# Nanobody substitutions against UPF0180 protein BA_1413

The target was UPF0180 protein BA_1413/GBAA_1413/BAS1304.

Target sequence: MRIKARIGVENSLTDVQQALKQQGHEVVTLNSEQDAQGCDCCVVTGQDSNMMGIADASIKGSVITAHGLTTDDICQQVESRT

Starting nanobody, numbered sequentially along the chain: QVQLVESGGGLVQAGGSLRLSCAASESFSGIRIMGWFRQAPGPEREFVATIILSDGKTYYRNSVKGRFTISRDNAKNTVYLQMNNMKPEDTAVYYCAALYKDSKHPGVLELYWGQGTQVTVSS

The two are predicted to dock like this:
Amino acid sequence: MRIKARIGVENSLTDVQQALKQQGHEVVTLNSEQDAQGCDCCVVTGQDSNMMGIADASIKGSVITAHGLTTDDICQQVESRT
Amino acid sequence: QVQLVESGGGLVQAGGSLRLSCAASESFSGIRIMGWFRQAPGPEREFVATIILSDGKTYYRNSVKGRFTISRDNAKNTVYLQMNNMKPEDTAVYYCAALYKDSKHPGVLELYWGQGTQVTVSS
Repeated sequence: MRIKARIGVENSLTDVQQALKQQGHEVVTLNSEQDAQGCDCCVVTGQDSNMMGIADASIKGSVITAHGLTTDDICQQVESRT
Repeated sequence: QVQLVESGGGLVQAGGSLRLSCAASESFSGIRIMGWFRQAPGPEREFVATIILSDGKTYYRNSVKGRFTISRDNAKNTVYLQMNNMKPEDTAVYYCAALYKDSKHPGVLELYWGQGTQVTVSS
């Protein structure tokens, strides 16, 4: 059974945002760590972001870093964690 | 699995100092960021300080800037929180936290917590 998840995604990761929406997820744009509240997990670039604060605010206490991963890789990690 | 052990908590008079330590028990190579949070009696755990282990950049909650210093000793797999000019409002359980890279899940960093250490500031 697939359940729609609430995924925080940094503003710059537009391809990831689009792909997750197409999979039926609710996508929340991360402009601050407070935006991660209520998100099942968060996807960040891994550069200069406050990853500790984002992880703490998210439900599962984790972040997915996009650096070095394709959009398909990221979506796969999101699905395996939701 | 990473385990975090805090020490150095206790009772201190206002204006005094304490130094907290947090040692990672077995592996430091997967830890990207370490930091300190605190939870007072009441609703919410709050951010105190973080340090990025690769370059030593630090970030602080505004209310502790100038009084608290986070530092690292990579040889001992340990981070420290030096707390000076302490105030009653600093009374809380202080938690060490780490973002750890799991080699089995590409790109994923998971947040790990220590057990907490009580800090009490009396007036």

All structures were modelled, so every effect on binding is a prediction rather than a measurement.

## L111W

In the binder's CDR3, L111 lay against target A55, D56 and G61 and hydrogen-bonded to G61 backbone to backbone. Carrying L111W, the binder was predicted to bind far less readily than the starting design. No reliable pose emerged, possibly because tryptophan was too bulky for this site.

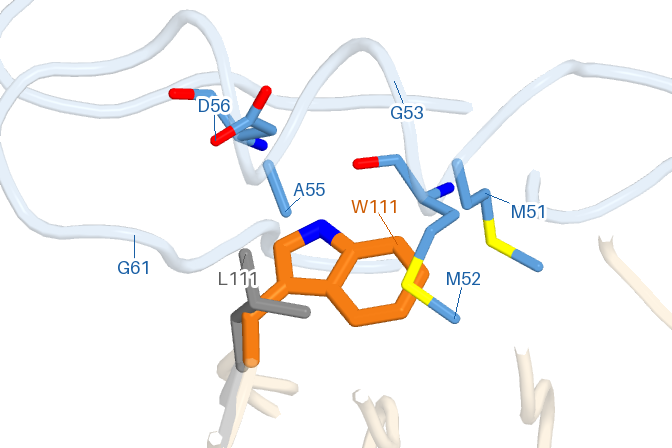
L111W laid onto the earlier pose near target A55, D56 and G61, with the old side chain gray, the new one orange and target residues blue. Only one of the repeated predictions is pictured each time, with dashes for its possible hydrogen bonds; the text follows the consensus of the predictions, so the two can differ.

## P106T + G107W

In CDR3, P106 grazed target L69 and Q77, and the G107 backbone hydrogen-bonded to target T65. After both substitutions, the binder showed a loss in predicted affinity. Its placement was uncertain; losing proline's rigidity or adding a large ring may have disturbed the loop.

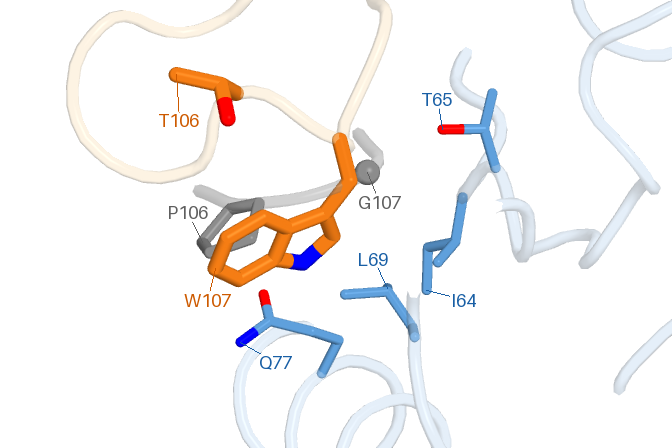
P106T + G107W near target I64, T65, L69 and Q77.

## L111A

This variant shortened the leucine resting on target A55, D56 and G61. With L111A, computed affinity fell, and the binder had no dependable pose. A methyl group probably covered too little of the surface that leucine had filled.

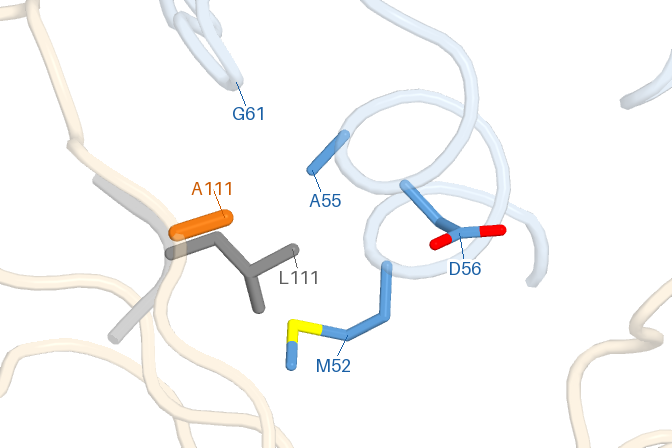
L111A near target M52, A55, D56 and G61.

## G107N

Binder G107 held target T65 through its backbone alone. Given asparagine there, the binder was predicted to bind more readily, and this variant became the working design. N107 kept those bonds, added a side-chain hydrogen bond to the T65 backbone and leaned on target L69. Its small amide seemed well suited to reinforcing the pairing along the target's strand.

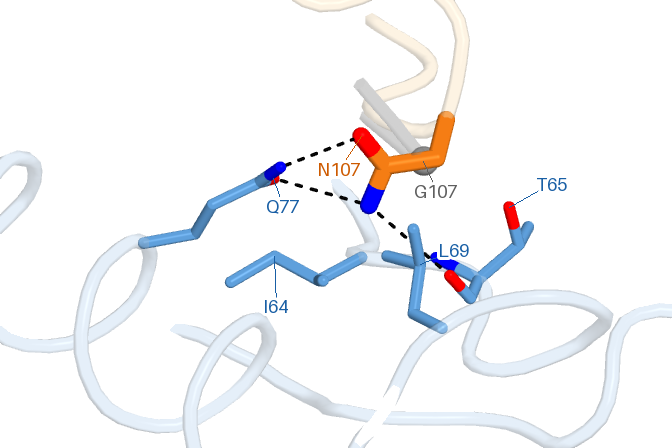
G107N near target I64, T65, L69 and Q77.

## I33M + T50S + K57R

I33 in CDR1 contacted target M51 and M52. In CDR2, T50 only brushed target S49 and M52, and K57 had no lasting partner. The three substitutions brought a large gain in predicted affinity and were carried forward together.

M33 rested on target M51, S50 grazed target M52, and R57 remained unengaged. Flexible methionine or smaller serine may have eased the fit against the target's helix, but the contacts did not explain the gain or single out a substitution.

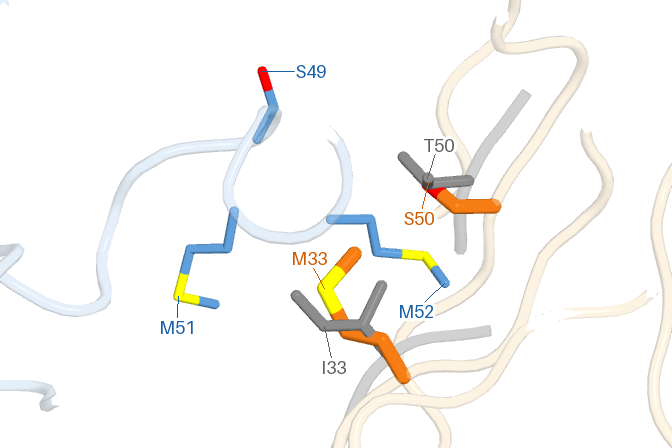
I33M + T50S near target S49, M51 and M52.

## Y59I + A98E + L111D

Y59 in CDR2 contacted target S49, A98 in CDR3 skimmed target M52, and L111 covered target A55, D56 and G61. With these substitutions, modelled affinity fell sharply. No pose was convincing. Aspartate may have repelled target D56, while glutamate put a charge near nonpolar M52.

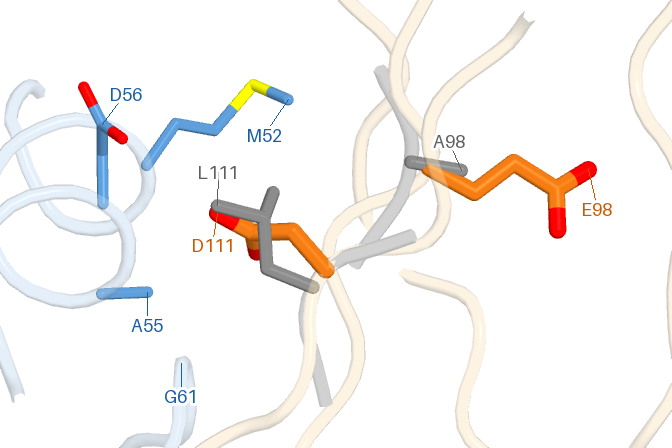
A98E + L111D laid onto the earlier pose near target M52, A55 and D56.

## Y59N + V108S + E110Y

Y59 touched target S49, while in CDR3, V108 lay against target R81 and E110 formed a salt bridge with it. The substituted binder was expected to bind far less readily. It could not be placed reliably, perhaps because both partners of R81 were replaced at once.

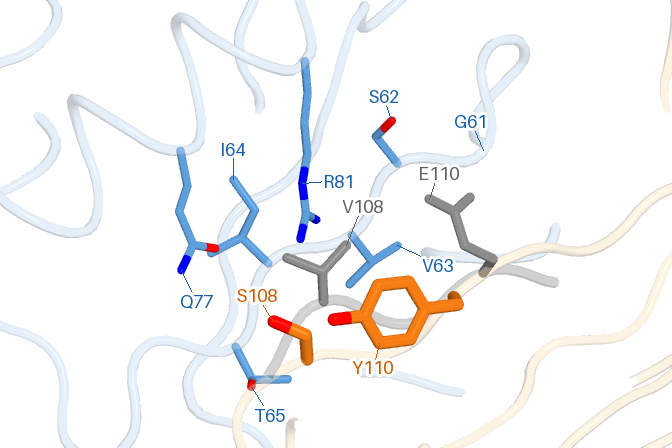
V108S + E110Y near target S62, I64 and R81.

## M33F + Y59F

M33 rested on target M51, and Y59 on target S49. After both became phenylalanine, the binder showed a large loss in predicted affinity. F33 reached target M51 and M52, F59 kept S49, and binder N107 traded a hydrogen bond to target Q77 for bonds to T65 and H67. These contacts left the loss unexplained, though a rigid ring at 33 may have fitted poorly.

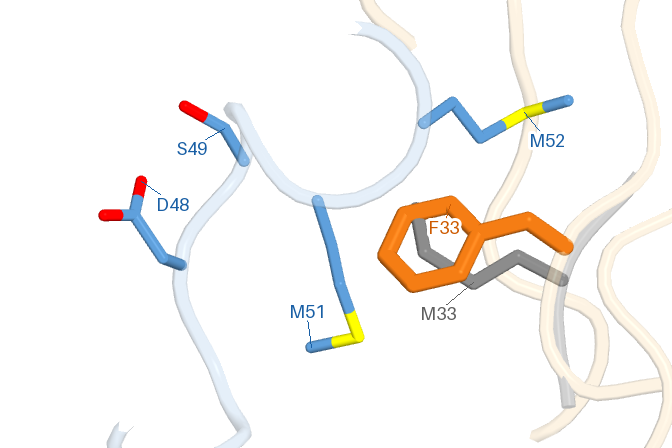
M33F near target S49, M51 and M52.

## M34R + L109V

M34 in CDR1 grazed target M52. L109 in CDR3 spanned target M51, V63 and T65 and paired with the V63 backbone. With both substitutions, computed affinity dropped steeply.

V109 kept the backbone bond but packed against V63 alone, and R34 still only grazed M52. Binder L111 lost its packing on target G61, and N107 again switched partners. Reduced nonpolar coverage probably contributed, as might a charge at 34, which usually faces the nanobody core.

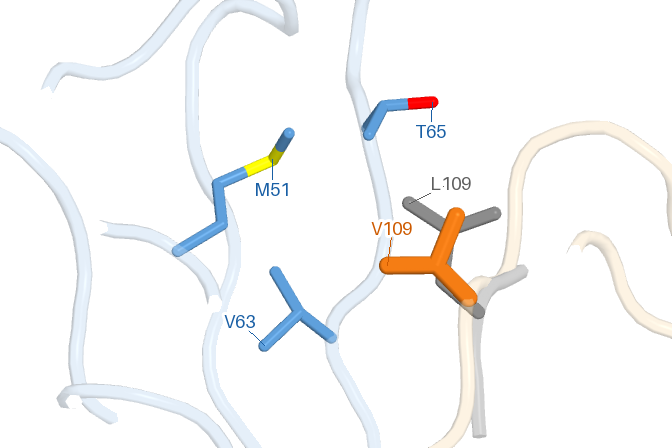
L109V near target M51, V63 and T65.

## R32Y + Y59L

R32 in CDR1 hydrogen-bonded to the backbone of target G46, and Y59 touched target S49. Carrying this pair, the binder was predicted to bind more readily, and both substitutions joined the working design.

Y32 settled on target M51 and L59 on target N50. Binder N107 exchanged its bond to target Q77 for bonds to T65 and the H67 backbone, while L109 lost its packing on M51. Aromatic rings pair well with methionine, which may have helped, but neither substitution was tested alone.

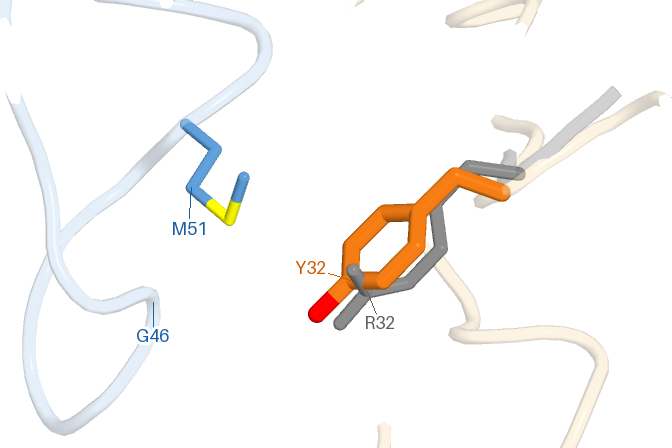
R32Y near target G46 and M51.

## M33W + M34Y + E110S

M33 now contacted target M51 and M52, M34 brushed M52, and E110 only skimmed target G61 and S62. After these substitutions, the binder showed a large predicted loss in affinity relative to the working design. The pose was unresolved; two adjacent large rings may have crowded CDR1.

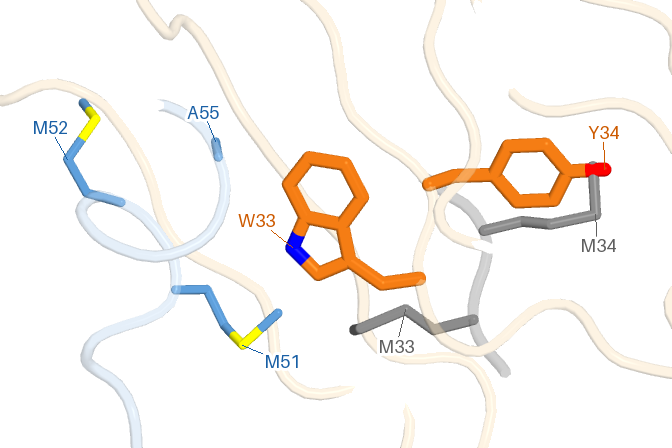
M33W + M34Y near target M51, M52 and A55.

## N107L + V108Y

N107 hydrogen-bonded to target T65 and H67 and touched L69, while V108 lay on target R81. With both replaced, modelled affinity fell a long way. L107 kept backbone pairing with T65 and packed against T65 and L69, but lost the other bonds. Y108 hydrogen-bonded to target S62 and R81 and touched I64. Those additions apparently could not make up for the missing amide, or carried a cost of their own.

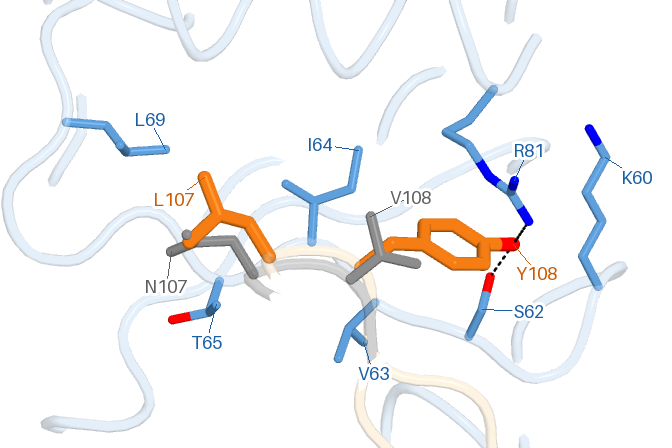
N107L + V108Y near target S62, T65, L69 and R81.

## L53I

L53 in CDR2 had no persistent contact with the target. With isoleucine there, the binder was expected to bind about as before, and the substitution was not kept. I53 was equally unengaged, which probably explained the lack of effect.

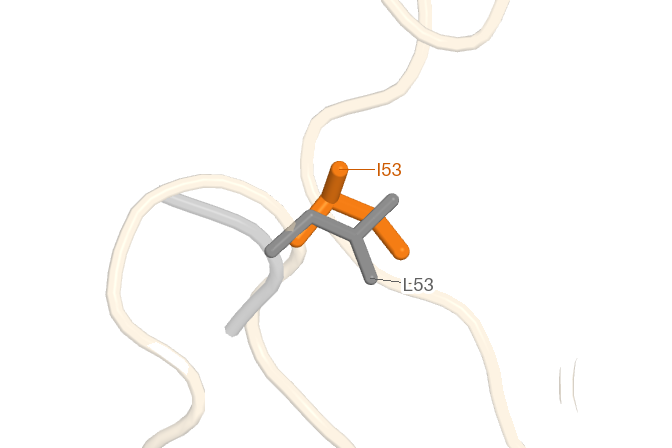
L53I, with no target residue close enough to draw.

## L109A

L109 lay across target V63 and T65 and paired with the V63 backbone. After L109A, the binder showed a loss in computed affinity. Only the backbone bond survived, suggesting that leucine's nonpolar packing mattered in its own right.

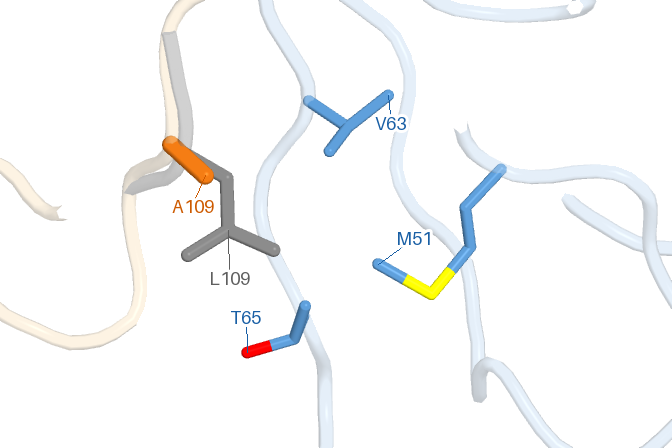
L109A near target M51, V63 and T65.

## S50T + A98P + L111I

S50 contacted target M52, A98 grazed it, and L111 covered target A55 and D56 while bonding to G61. With these substitutions, predicted affinity fell sharply, and no trustworthy pose remained. Proline may have distorted the base of CDR3, or the β-branched threonine and isoleucine may have fitted badly.

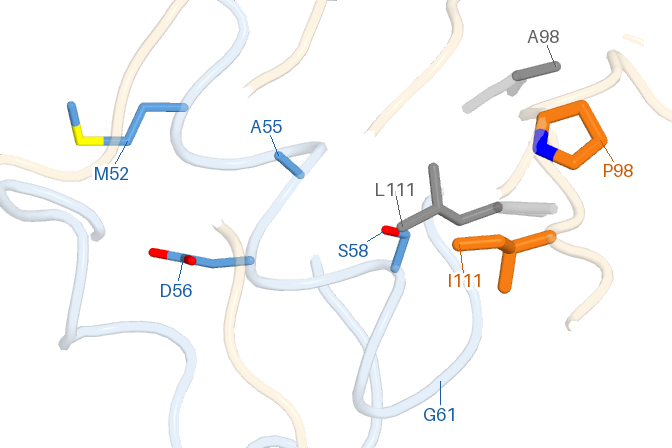
A98P + L111I near target M52, A55, D56 and G61.

## R57S + N107T + L109F

R57 brushed target G46 and Q47, N107 bonded to target T65 and H67, and L109 covered target V63 and T65. This variant was predicted to bind far less readily. S57 had no stable contact, and F109 packed against target M51 and T65, holding V63 by backbone only. T107 kept its backbone bonds and touched target L69, but lacked asparagine's side-chain bonds, a likely part of the cost.

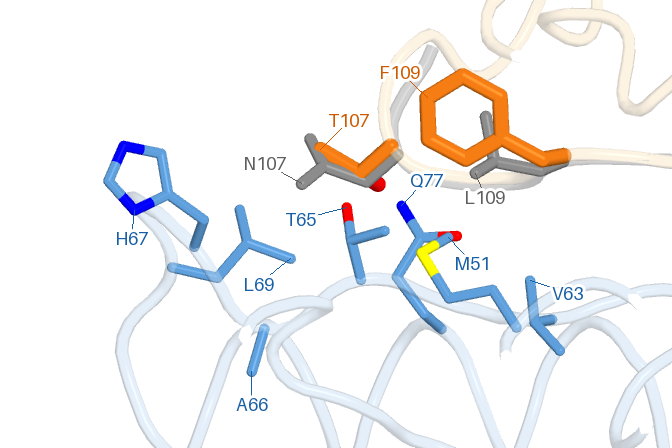
N107T + L109F near target M51, V63, T65, H67 and L69.

## M34L + L109F

M34 skimmed target M52, and L109 rested on target V63 and T65. These substitutions brought a loss in modelled affinity. L34 remained marginal, while F109 kept the backbone bond but packed only against T65. A flat ring seemed to match V63 less well than leucine did.

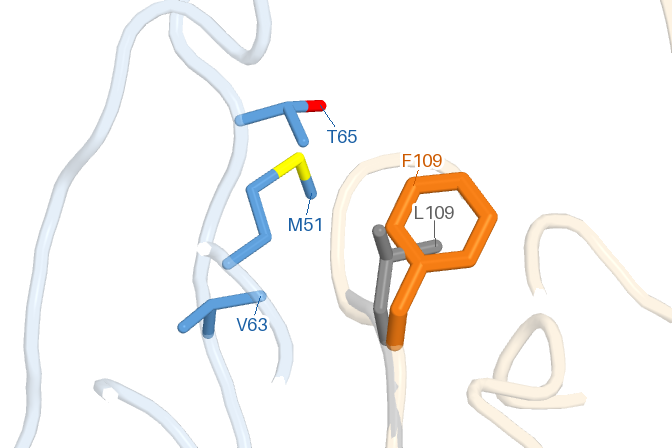
L109F near target M51, V63 and T65.

## L99R + N107M

L99 in CDR3 sat on target M51 and M52, and N107 bonded to target T65 and H67. With both substitutions, computed affinity dropped steeply.

The pose moved. R99 formed a salt bridge with target D56, touched V63 and bonded to the S58 and G61 backbones, while M107 lacked the amide's bonds. Binder Y32 left target M51, and binder M33 and F37 left M52. The new polar contacts probably came at the expense of covering those methionines.

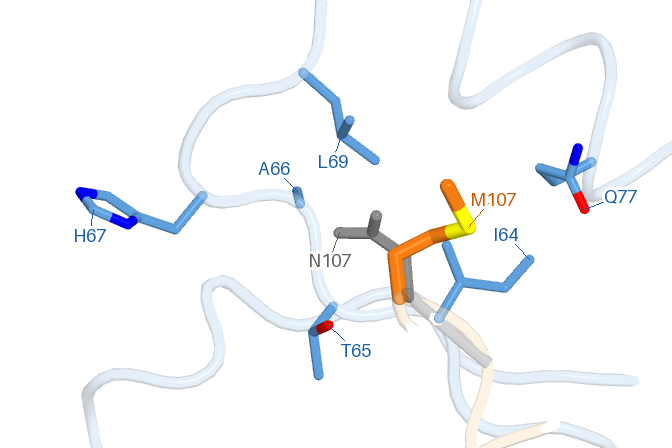
N107M near target T65, H67 and L69.

## L59E + L111F

L59 touched target N50, and L111 lay on target A55 and D56. Carrying this pair, the binder was predicted to bind less readily. E59 hydrogen-bonded to target S49, F111 added packing on target M52 and G61, and binder D102 gained a salt bridge with target R81. Binder F47 moved from target N50 to M52, where binder S50 lost its packing. The added contacts did not explain the decline, though the larger ring may have displaced its neighbours.

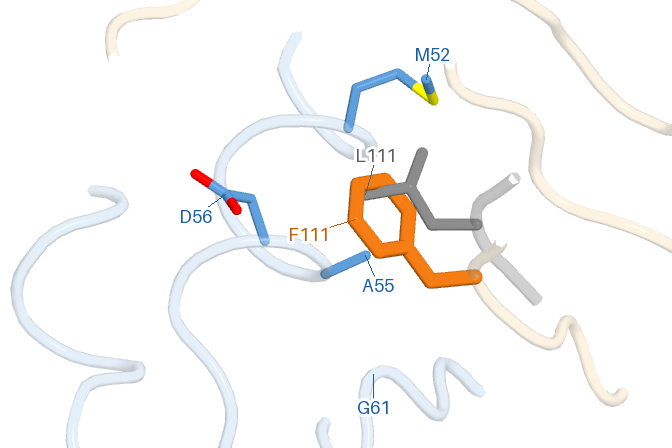
L111F near target M52, A55, D56 and G61.

## R32Y + I33M + T50S + K57R + Y59L + G107N

The best design overall carried these six substitutions. It was predicted to bind far better than the start, with a confidently modelled interface.

Final sequence: QVQLVESGGGLVQAGGSLRLSCAASESFSGIYMMGWFRQAPGPEREFVASIILSDGRTLYRNSVKGRFTISRDNAKNTVYLQMNNMKPEDTAVYYCAALYKDSKHPNVLELYWGQGTQVTVSS

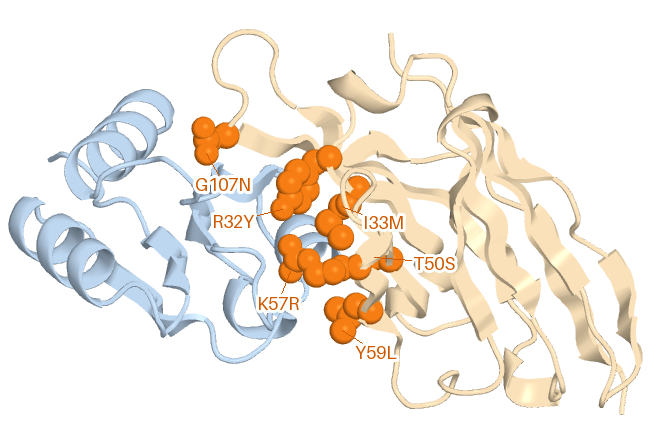
The final complex, with the target pale blue, the binder pale orange and side chains that differ from the start as orange spheres.

## What the predictions favored

Along the target's strand, the predictions favored a CDR3 whose backbone at 107, 109 and 111 paired with target T65, V63 and G61. Asparagine suited 107, where its amide added hydrogen bonds. Leucine suited 109, over target V63 and T65, and 111, over target A55 and D56. Binder V108 rested on target R81.

At the target's helix, they favored nonpolar cover for M51 and M52 from binder Y32, M33, F37 and L99, with small S50 and aliphatic L59 alongside, although the changes there were tested only in combination. The unvaried framework residues F37, R45 and W113 met target D56, R45 through a salt bridge.

The models argued against alanine at 109 or 111 and tryptophan at 111. Combined substitutions also suggested avoiding rings at 33 and 109, charges at 34, 98, 99 and 111, and loss of the amide at 107. Extra contacts alone did not ensure better predicted binding.